Scientist: What surface does this minibinder cover?

Colleague: A stretch of helices and adjoining loops, mixing hydrophobic, polar and acidic side chains, on a DUF86 domain-containing protein from Methylobacterium. Every structure and outcome here is a prediction, with no binding measurement behind it.

Scientist: The target sequence is MAASRNPLLRLEHIRDEIRALSAATVGVAQADFLESYVLRRTTEHAVLIISEAVRALPIELTSRSPGPPWEDIRGIGNILRHDYYAVDPRVLWNILTTHLPALAPVIDRMIGEIEDQG

The 66-residue starting binder is MSELFRQIRRVLGDEATDDQVEEAAEWYERLRAEDEEDGDSSYSNLSPSEFRSDIRAYFRYFLLPQ

In silico complex, binder last:
């Protein structure tokens, strides 16, 4: 059932990226994040990975899990890929501290639902 | 100016001010111009759904107060 496992793999990539980024930024203040090249580039790359994985999810799967702004999440990766000069680090901070934490429990639930089916 | 403005207004509807639509249009034109200089043909081939997603993401993450 290799084809039926593709969405699970994508969801696991999203979960793992969110968890890894969260662990790497525990206790980091905004001022420190804004001054850290490493954290900003790491966050940027993680968001790119997450956006690409969401693009690869079947639309029917994301439609069954409302709440996250799926279309907006799909779009942010393309922006990061093309606008490499000027990603405002405060945007990355807000994604890190607000948007990814809001996404995480939905991803966990989607994984659990697939694993229970399977 | 006015065709791209109308396209972006169509995507964002009432959520965006005229200034925000103009800012998104300026961003999009800059992005396309940079891709053309690089010789990357993929930048100019956004489908309507990709255009919508890009504009909505720019608005949500870059233009709205967070």
């Amino acid at each position: 059932m290799a084809a039926s496992r593709n969405p699970l793999l994508r969801l696991e990539h999203i979960r793992d990226e969110i968890r890894a980024l969260s662990a790497a930024t525990v206790g980091v203040a905004q001022a420190d994040f804004l001054e850290s090249y490493v954290l900003r580039r790491t966050t940027e790359h993680a968001v790119l990975i997450i956006s690409e994985a969401v693009r690869a999810l079947p639309i029917e799967l994301t439609s069954r899990s409302p709440g996250p702004p799926w279309e907006d999440i799909r779009g942010i990766g393309n922006i990061l890929r093309h606008d490499y000069y000027a990603v405002d680090p405060r945007v990355l901070w807000n994604i890190l501290t607000t948007h990814l934490p809001a996404l995480a429990p939905v991803i966990d639930r989607m994984i659990g639902e697939i694993e229970d089916q399977g | 100016m006015s065709e791209l403005f109308r396209q972006i207004r169509r995507v964002l509807g009432d959520e965006a001010t005229d200034d925000q639509v103009e800012e998104a249009a300026e961003w999009y034109e800059r992005l396309r111009a940079e891709d053309e200089e690089d010789g990357d043909s993929s930048y100019s081939n956004l489908s309507p759904s990709e255009f919508r997603s890009d504009i909505r993401a720019y608005f949500r993450y870059f233009l709205l107060p967070q």

All mutations are in the binder. What does p.Leu31Met/p.Ser42Glu do?

Colleague: It is predicted to improve binding and becomes the current lead. The start has no reliable placement on the target. Now Met31, in binder helix 2, rests against target Asp83, while Glu42, in helix 3, hydrogen-bonds to target His82. Glutamate's longer reach may help, though either mutation could be responsible.

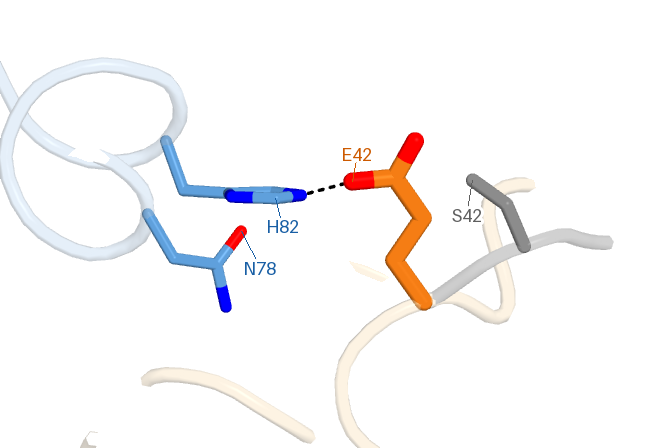
The p.Ser42Glu site, with the old side chain gray, the new one orange, and target Asn78 and His82 blue. Only one of the repeated predictions is pictured each time, with dashes for its possible hydrogen bonds; some don't hold up in repeat predictions, and the text doesn't count them.

Scientist: What about p.Tyr43Asp/p.Gln66Glu?

Colleague: Predicted binding is much weaker, with no dependable pose. In the current lead, Tyr43 lies against target His82, and Gln66, at the binder's end, touches target Asn94 and hydrogen-bonds to His99. Carboxylates may be costly to shield from water there.

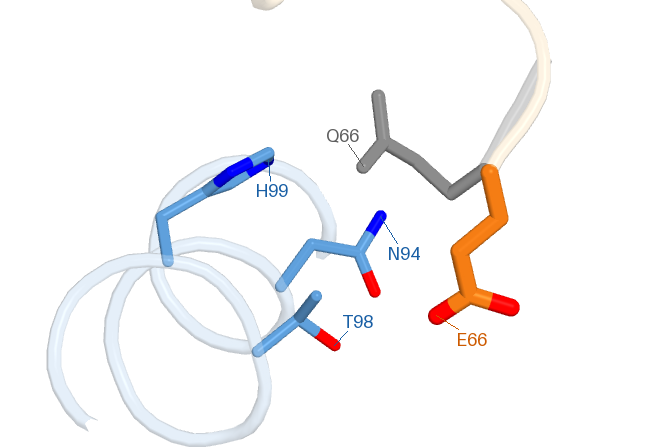
The p.Gln66Glu mutation, overlaid on the earlier pose, with target Asn94, Thr98 and His99.

Scientist: And p.Asp35Asn/p.Asp54Glu?

Colleague: This variant outperforms the current lead in silico and replaces it. Asp35 only grazed target His82, whereas Asn35 hydrogen-bonds to its backbone and to target Tyr84. Glu54, in helix 4, keeps the bond to target Asn78. Binder Asp40 and Glu42 gain bonds to His82 and Asn78 respectively, so a richer polar network may outweigh Gln66 losing its bond to target His99.

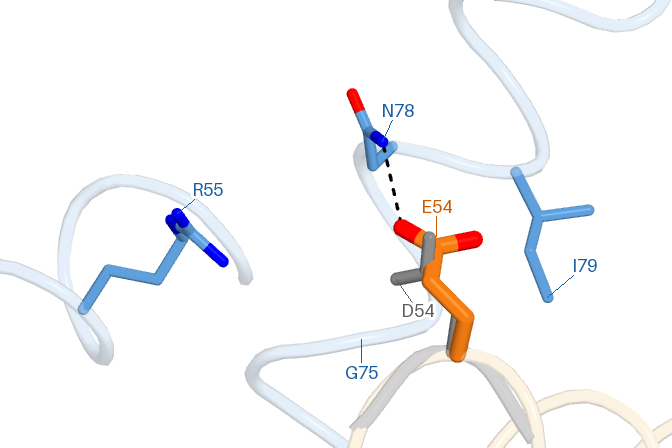
The p.Asp54Glu site with target Gly75, Asn78 and Ile79.

Scientist: How does p.Glu34His/p.Tyr43Ile fare?

Colleague: It is a poorer predicted binder. His34, in helix 2, touches target Tyr84 as well as Tyr85, and Ile43 keeps the His82 contact. Binder Arg56 gains a salt bridge to target Glu71, but Asp40 and Glu42 lose their new hydrogen bonds, which may cost more.

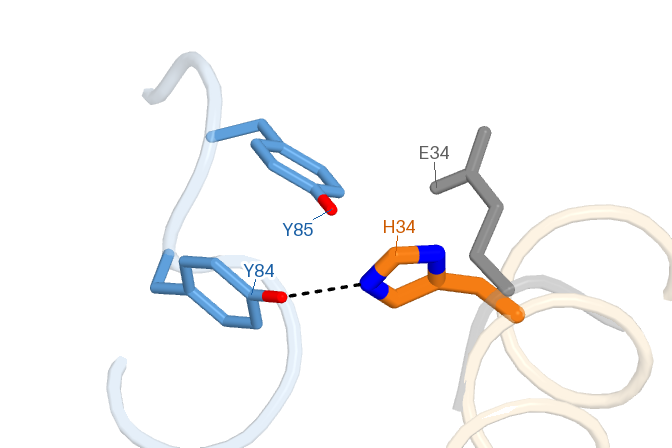
The p.Glu34His site with target Tyr84 and Tyr85.

Scientist: What happens with p.Glu34Trp/p.Arg56Lys?

Colleague: The modelled interface deteriorates sharply, and placement becomes uncertain. Glu34 lay against target Tyr85, and Arg56 formed a salt bridge with target Asp72. Tryptophan may crowd the target loop, or lysine may miss arginine's geometry.

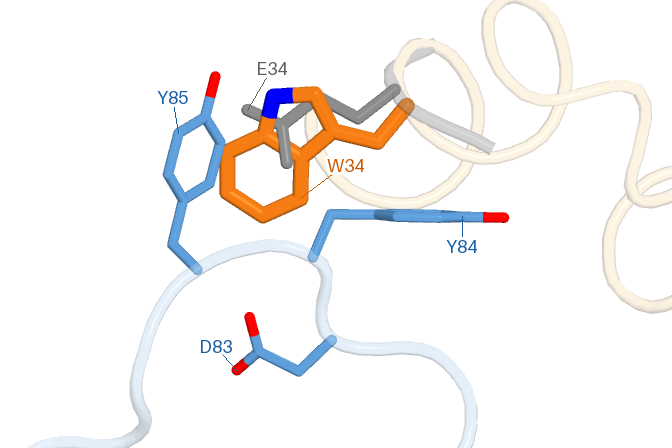
The p.Glu34Trp mutation, overlaid on the earlier pose, with target Asp83, Tyr84 and Tyr85.

Scientist: And p.Glu23Gln/p.Glu34His/p.Tyr61Phe?

Colleague: It underperforms in silico. Glu23 had no lasting contact, Glu34 touched target Tyr85, and Tyr61, in helix 4, sat among target Asp72, Ile76, Ile95 and His99. The variant has no trustworthy pose, so contacts cannot identify the cause.

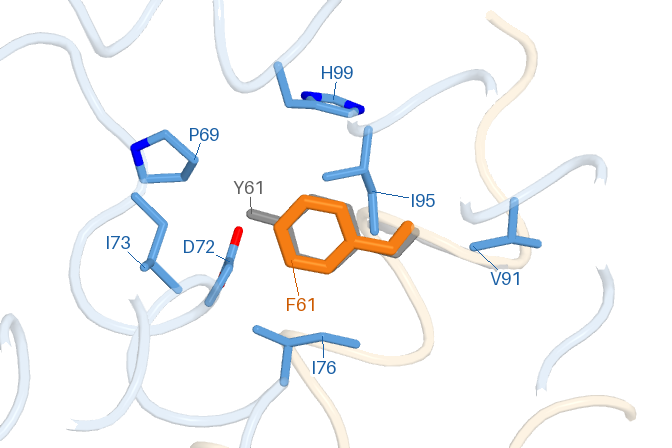
The p.Tyr61Phe site with target Asp72, Ile76, Ile95 and His99.

Scientist: What about p.Tyr43Ile/p.Glu54Val/p.Tyr61Phe?

Colleague: Predicted binding is stronger, and all three carry forward. Ile43 still meets target His82, Val54 touches target Asn78 without the former hydrogen bond, and Phe61 keeps tyrosine's neighbours. Less polar side chains may be easier to bury. Ile43 and Phe61 each appeared in a poorer variant, so Val54 or the combination may matter.

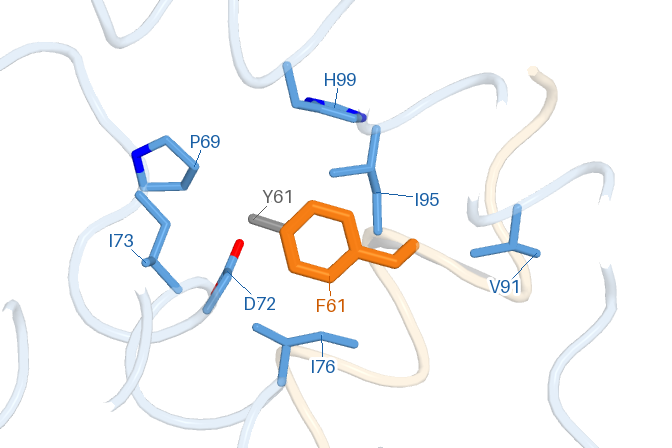
The p.Tyr61Phe mutation among target Asp72, Ile76, Ile95 and His99.

Scientist: How does p.Ser53Asp/p.Arg60Lys compare?

Colleague: It is a far poorer predicted binder, with no settled pose. Ser53 brushed target Glu71, while Arg60 lay against target Pro69 and formed a salt bridge with Asp72. Aspartate may be repelled by this acidic patch, and lysine lacks arginine's broad, flat charged group.

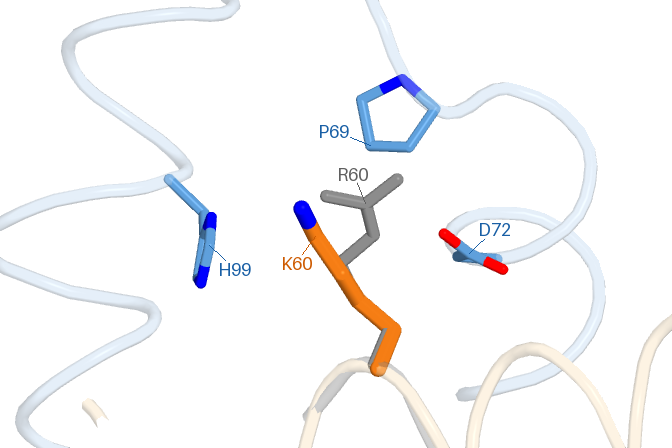
The p.Arg60Lys site with target Pro69, Asp72 and His99.

Scientist: And p.Phe61Ile/p.Phe62Met?

Colleague: That is predicted to impair binding severely, and no reliable pose emerges. Phe61 covered target Ile76 and Ile95, and Phe62 met target Ile76, Ile79, Val87 and Val91. Both replacements are hydrophobic, suggesting that ring shape or size matters in at least one position.

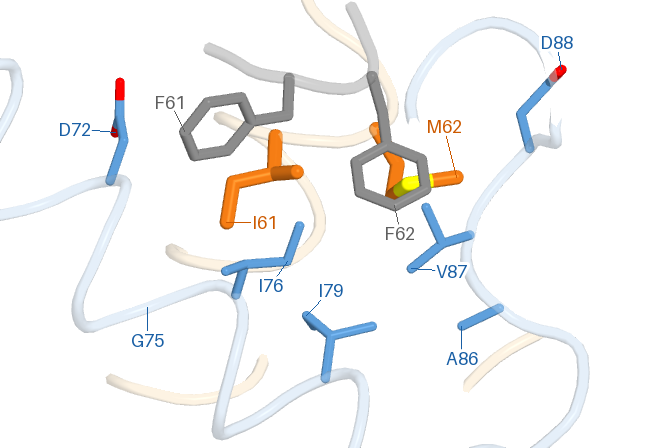
The p.Phe61Ile/p.Phe62Met sites with target Asp72, Ile76, Ile79 and Val87.

Scientist: What does p.Trp27Phe/p.Asn35Asp/p.Glu42Pro/p.Ile43Tyr do?

Colleague: The modelled interface deteriorates. Phe27, in helix 2, still touches target Ile79 but cannot make tryptophan's hydrogen bond to Asp83. Asp35 keeps a bond to target His82, though not to its backbone. Positions 42 and 43 disengage from His82 and Asp40 loses its bond there, perhaps because proline disturbs helix 3.

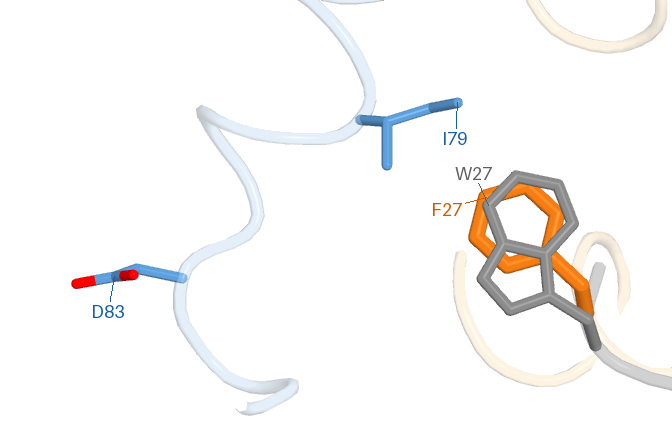
The p.Trp27Phe site with target Ile79 and Asp83.

Scientist: And p.Glu3Pro/p.Trp27Ala/p.Arg32Val/p.Asp40Asn?

Colleague: It is a better predicted binder and becomes the current lead. Ala27 gives up tryptophan's contacts, Asn40 in a binder loop only skims target His82 where aspartate bonded, and positions 3 and 32 have no persistent contact before or after. The contacts do not explain this gain.

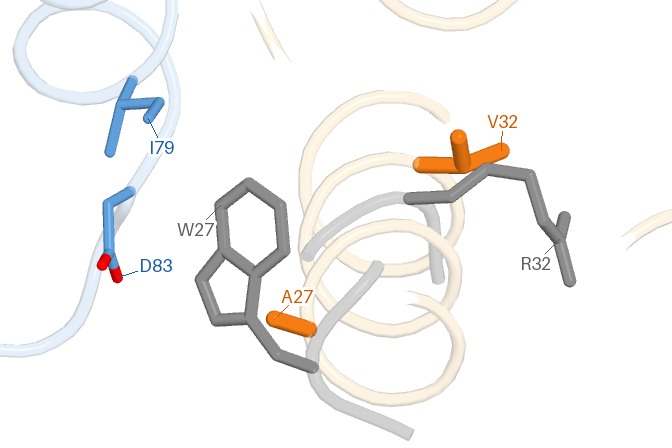
The p.Trp27Ala/p.Arg32Val sites with target Ile79 and Asp83.

Scientist: How about p.Glu34His/p.Asn35Asp?

Colleague: The modelled interface improves, and both are kept. Glu34 sat near target Asp83, a like charge. His34 removes that pairing, lies against target Asp83, Tyr84 and Tyr85, and takes over Asn35's bond to the His82 backbone, while Asp35 also bonds to His82. Each mutation appeared earlier in a poorer variant, so their value probably depends on each other or their surroundings.

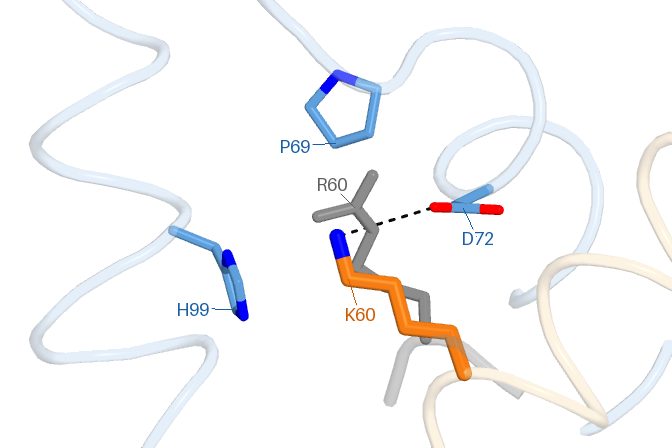
The p.Glu34His/p.Asn35Asp sites with target His82, Asp83, Tyr84 and Tyr85.

Scientist: Just before that change comes p.Leu46Phe/p.Arg52Lys/p.Ser53Ala/p.Arg60Lys, on the lead still carrying Glu34 and Asn35. How does it compare with that lead?

Colleague: It underperforms badly in silico and cannot be placed reliably. Leu46 and Ser53 made only glancing contacts, whereas Arg52 and Arg60 formed salt bridges with target Glu71 and Asp72 respectively. The lysines are plausible suspects, though neither is tested alone.

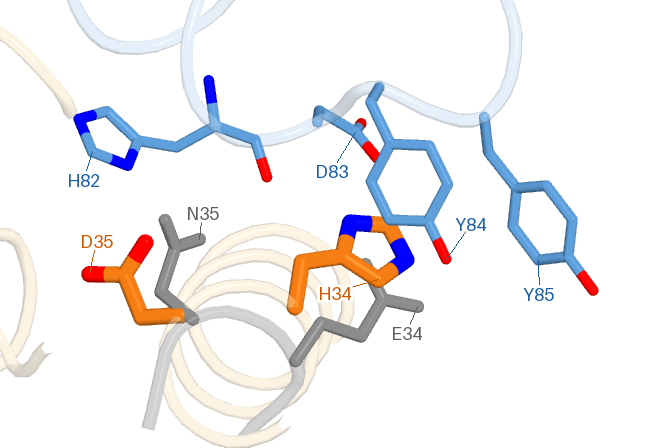
The p.Glu34His/p.Asn35Asp mutations with target His82, Asp83, Tyr84 and Tyr85.

Scientist: On the lead carrying His34 and Asp35, what does p.Met31Gln/p.Glu37Gln do?

Colleague: Predicted binding is far weaker. Gln31 loses methionine's contact with target Ile79 and bonds to the His82 backbone, while binder His34 loses its bond there. Position 37 has no lasting contact either way, so polarity at 31 is the likelier problem.

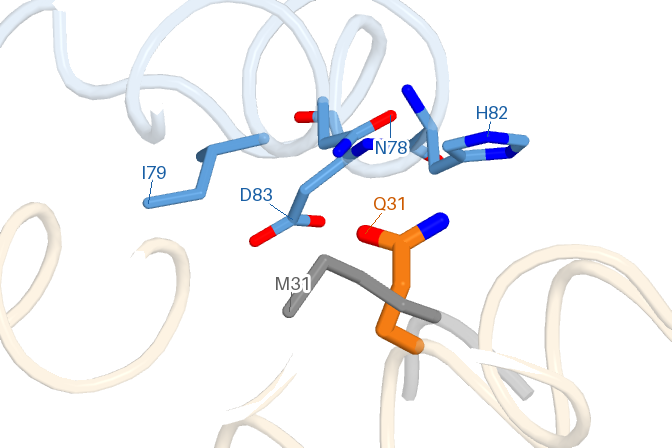
The p.Met31Gln site with target Ile79, His82 and Asp83.

Scientist: And p.Ala57Tyr/p.Tyr58Ser?

Colleague: This pair is predicted to impair binding greatly, leaving no dependable pose. Ala57 fitted against target Asp72, Gly75 and Ile76, where tyrosine probably lacks room. Tyr58 covered target Ile79, which serine may be too small to do.

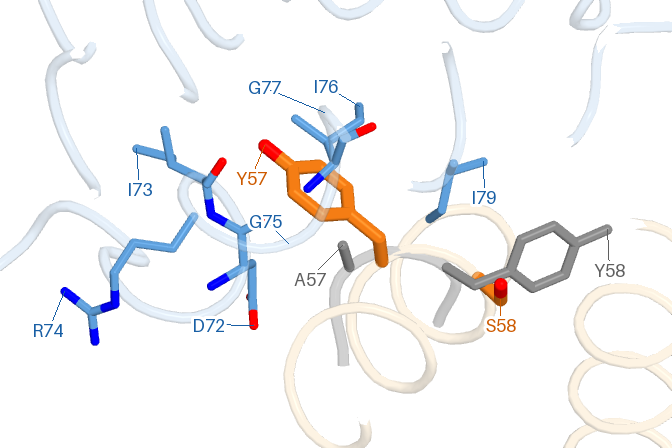
The p.Ala57Tyr/p.Tyr58Ser mutations, overlaid on the earlier pose, with target Asp72, Gly75, Ile76 and Ile79.

Scientist: What about p.Ile43Gln/p.Phe61Gly?

Colleague: It is a much poorer predicted binder, of uncertain placement. Ile43 rested against target Asn78 and His82, and Phe61 against target Ile76 and Ile95. Glycine removes the ring and may loosen helix 4, although Gln43 could contribute.

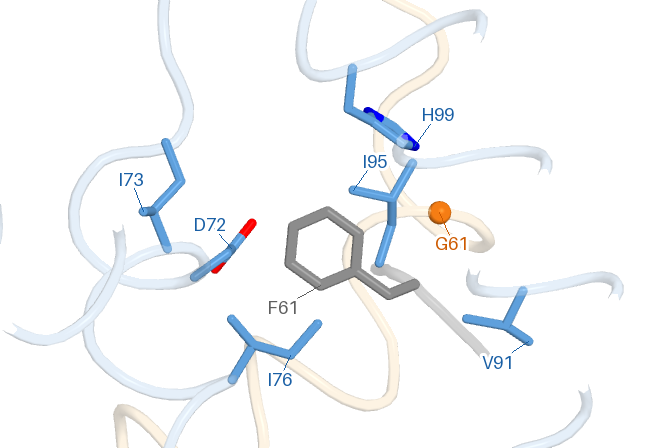
The p.Phe61Gly mutation, overlaid on the earlier pose, with target Asp72, Ile76, Ile95 and His99.

Scientist: And p.Met31Lys/p.Val54Met?

Colleague: The modelled interface deteriorates sharply. Lys31 forms a salt bridge with target Asp83 but leaves His82, while binder Arg30 loses its own bridge to Asp83 and His34 its backbone bond. Met54 adds contact with target Ile79. Lysine may displace better interactions, though Met54 could share the blame.

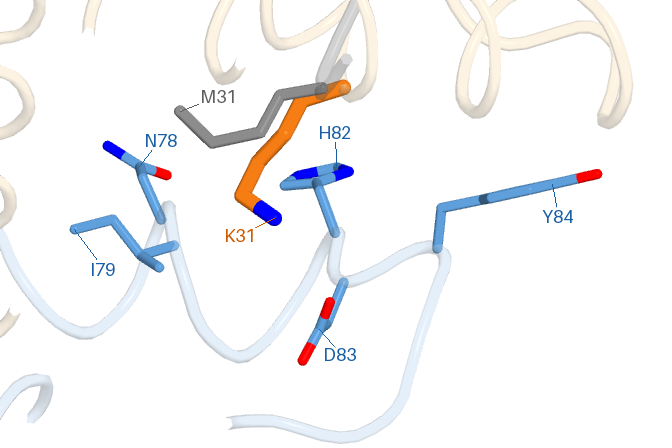
The p.Met31Lys site with target Ile79, His82 and Asp83.

Scientist: Which design is best overall?

Colleague: The lead produced by p.Glu34His/p.Asn35Asp, with a confidently modelled interface and far stronger predicted binding than the start. Its sequence is MSPLFRQIRRVLGDEATDDQVEEAAEAYERMVAHDEEDGNSEISNLSPSEFRSVIRAYFRFFLLPQ

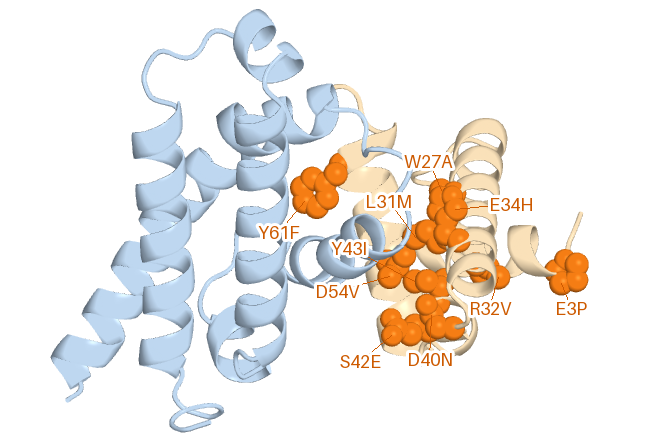
The final complex, with the target pale blue, the binder pale orange, and side chains differing from the start as orange spheres.

Scientist: What does this target want from a binder?

Colleague: Mutations come in groups, so individual preferences are inferred. On helix 4, the predictions favor small Ala57 beside aromatic Tyr58, Phe61 and Phe62, covering the hydrophobic surface around target Ile76, Ile79, Val91 and Ile95. They favor arginines at 52, 56 and 60 facing target Glu71 and Asp72.

Around target His82, they favor flexible, nonpolar Met31 and hydrogen bonds from His34, Asp35 and Glu42, with Ile43 and Val54 against target Asn78 and Arg30 paired with target Asp83. They argue against polar residues at 31, proline at 42, bulk at 57, lysine replacing those arginines, negative charge beside the target's acids, and loss of the helix 4 rings.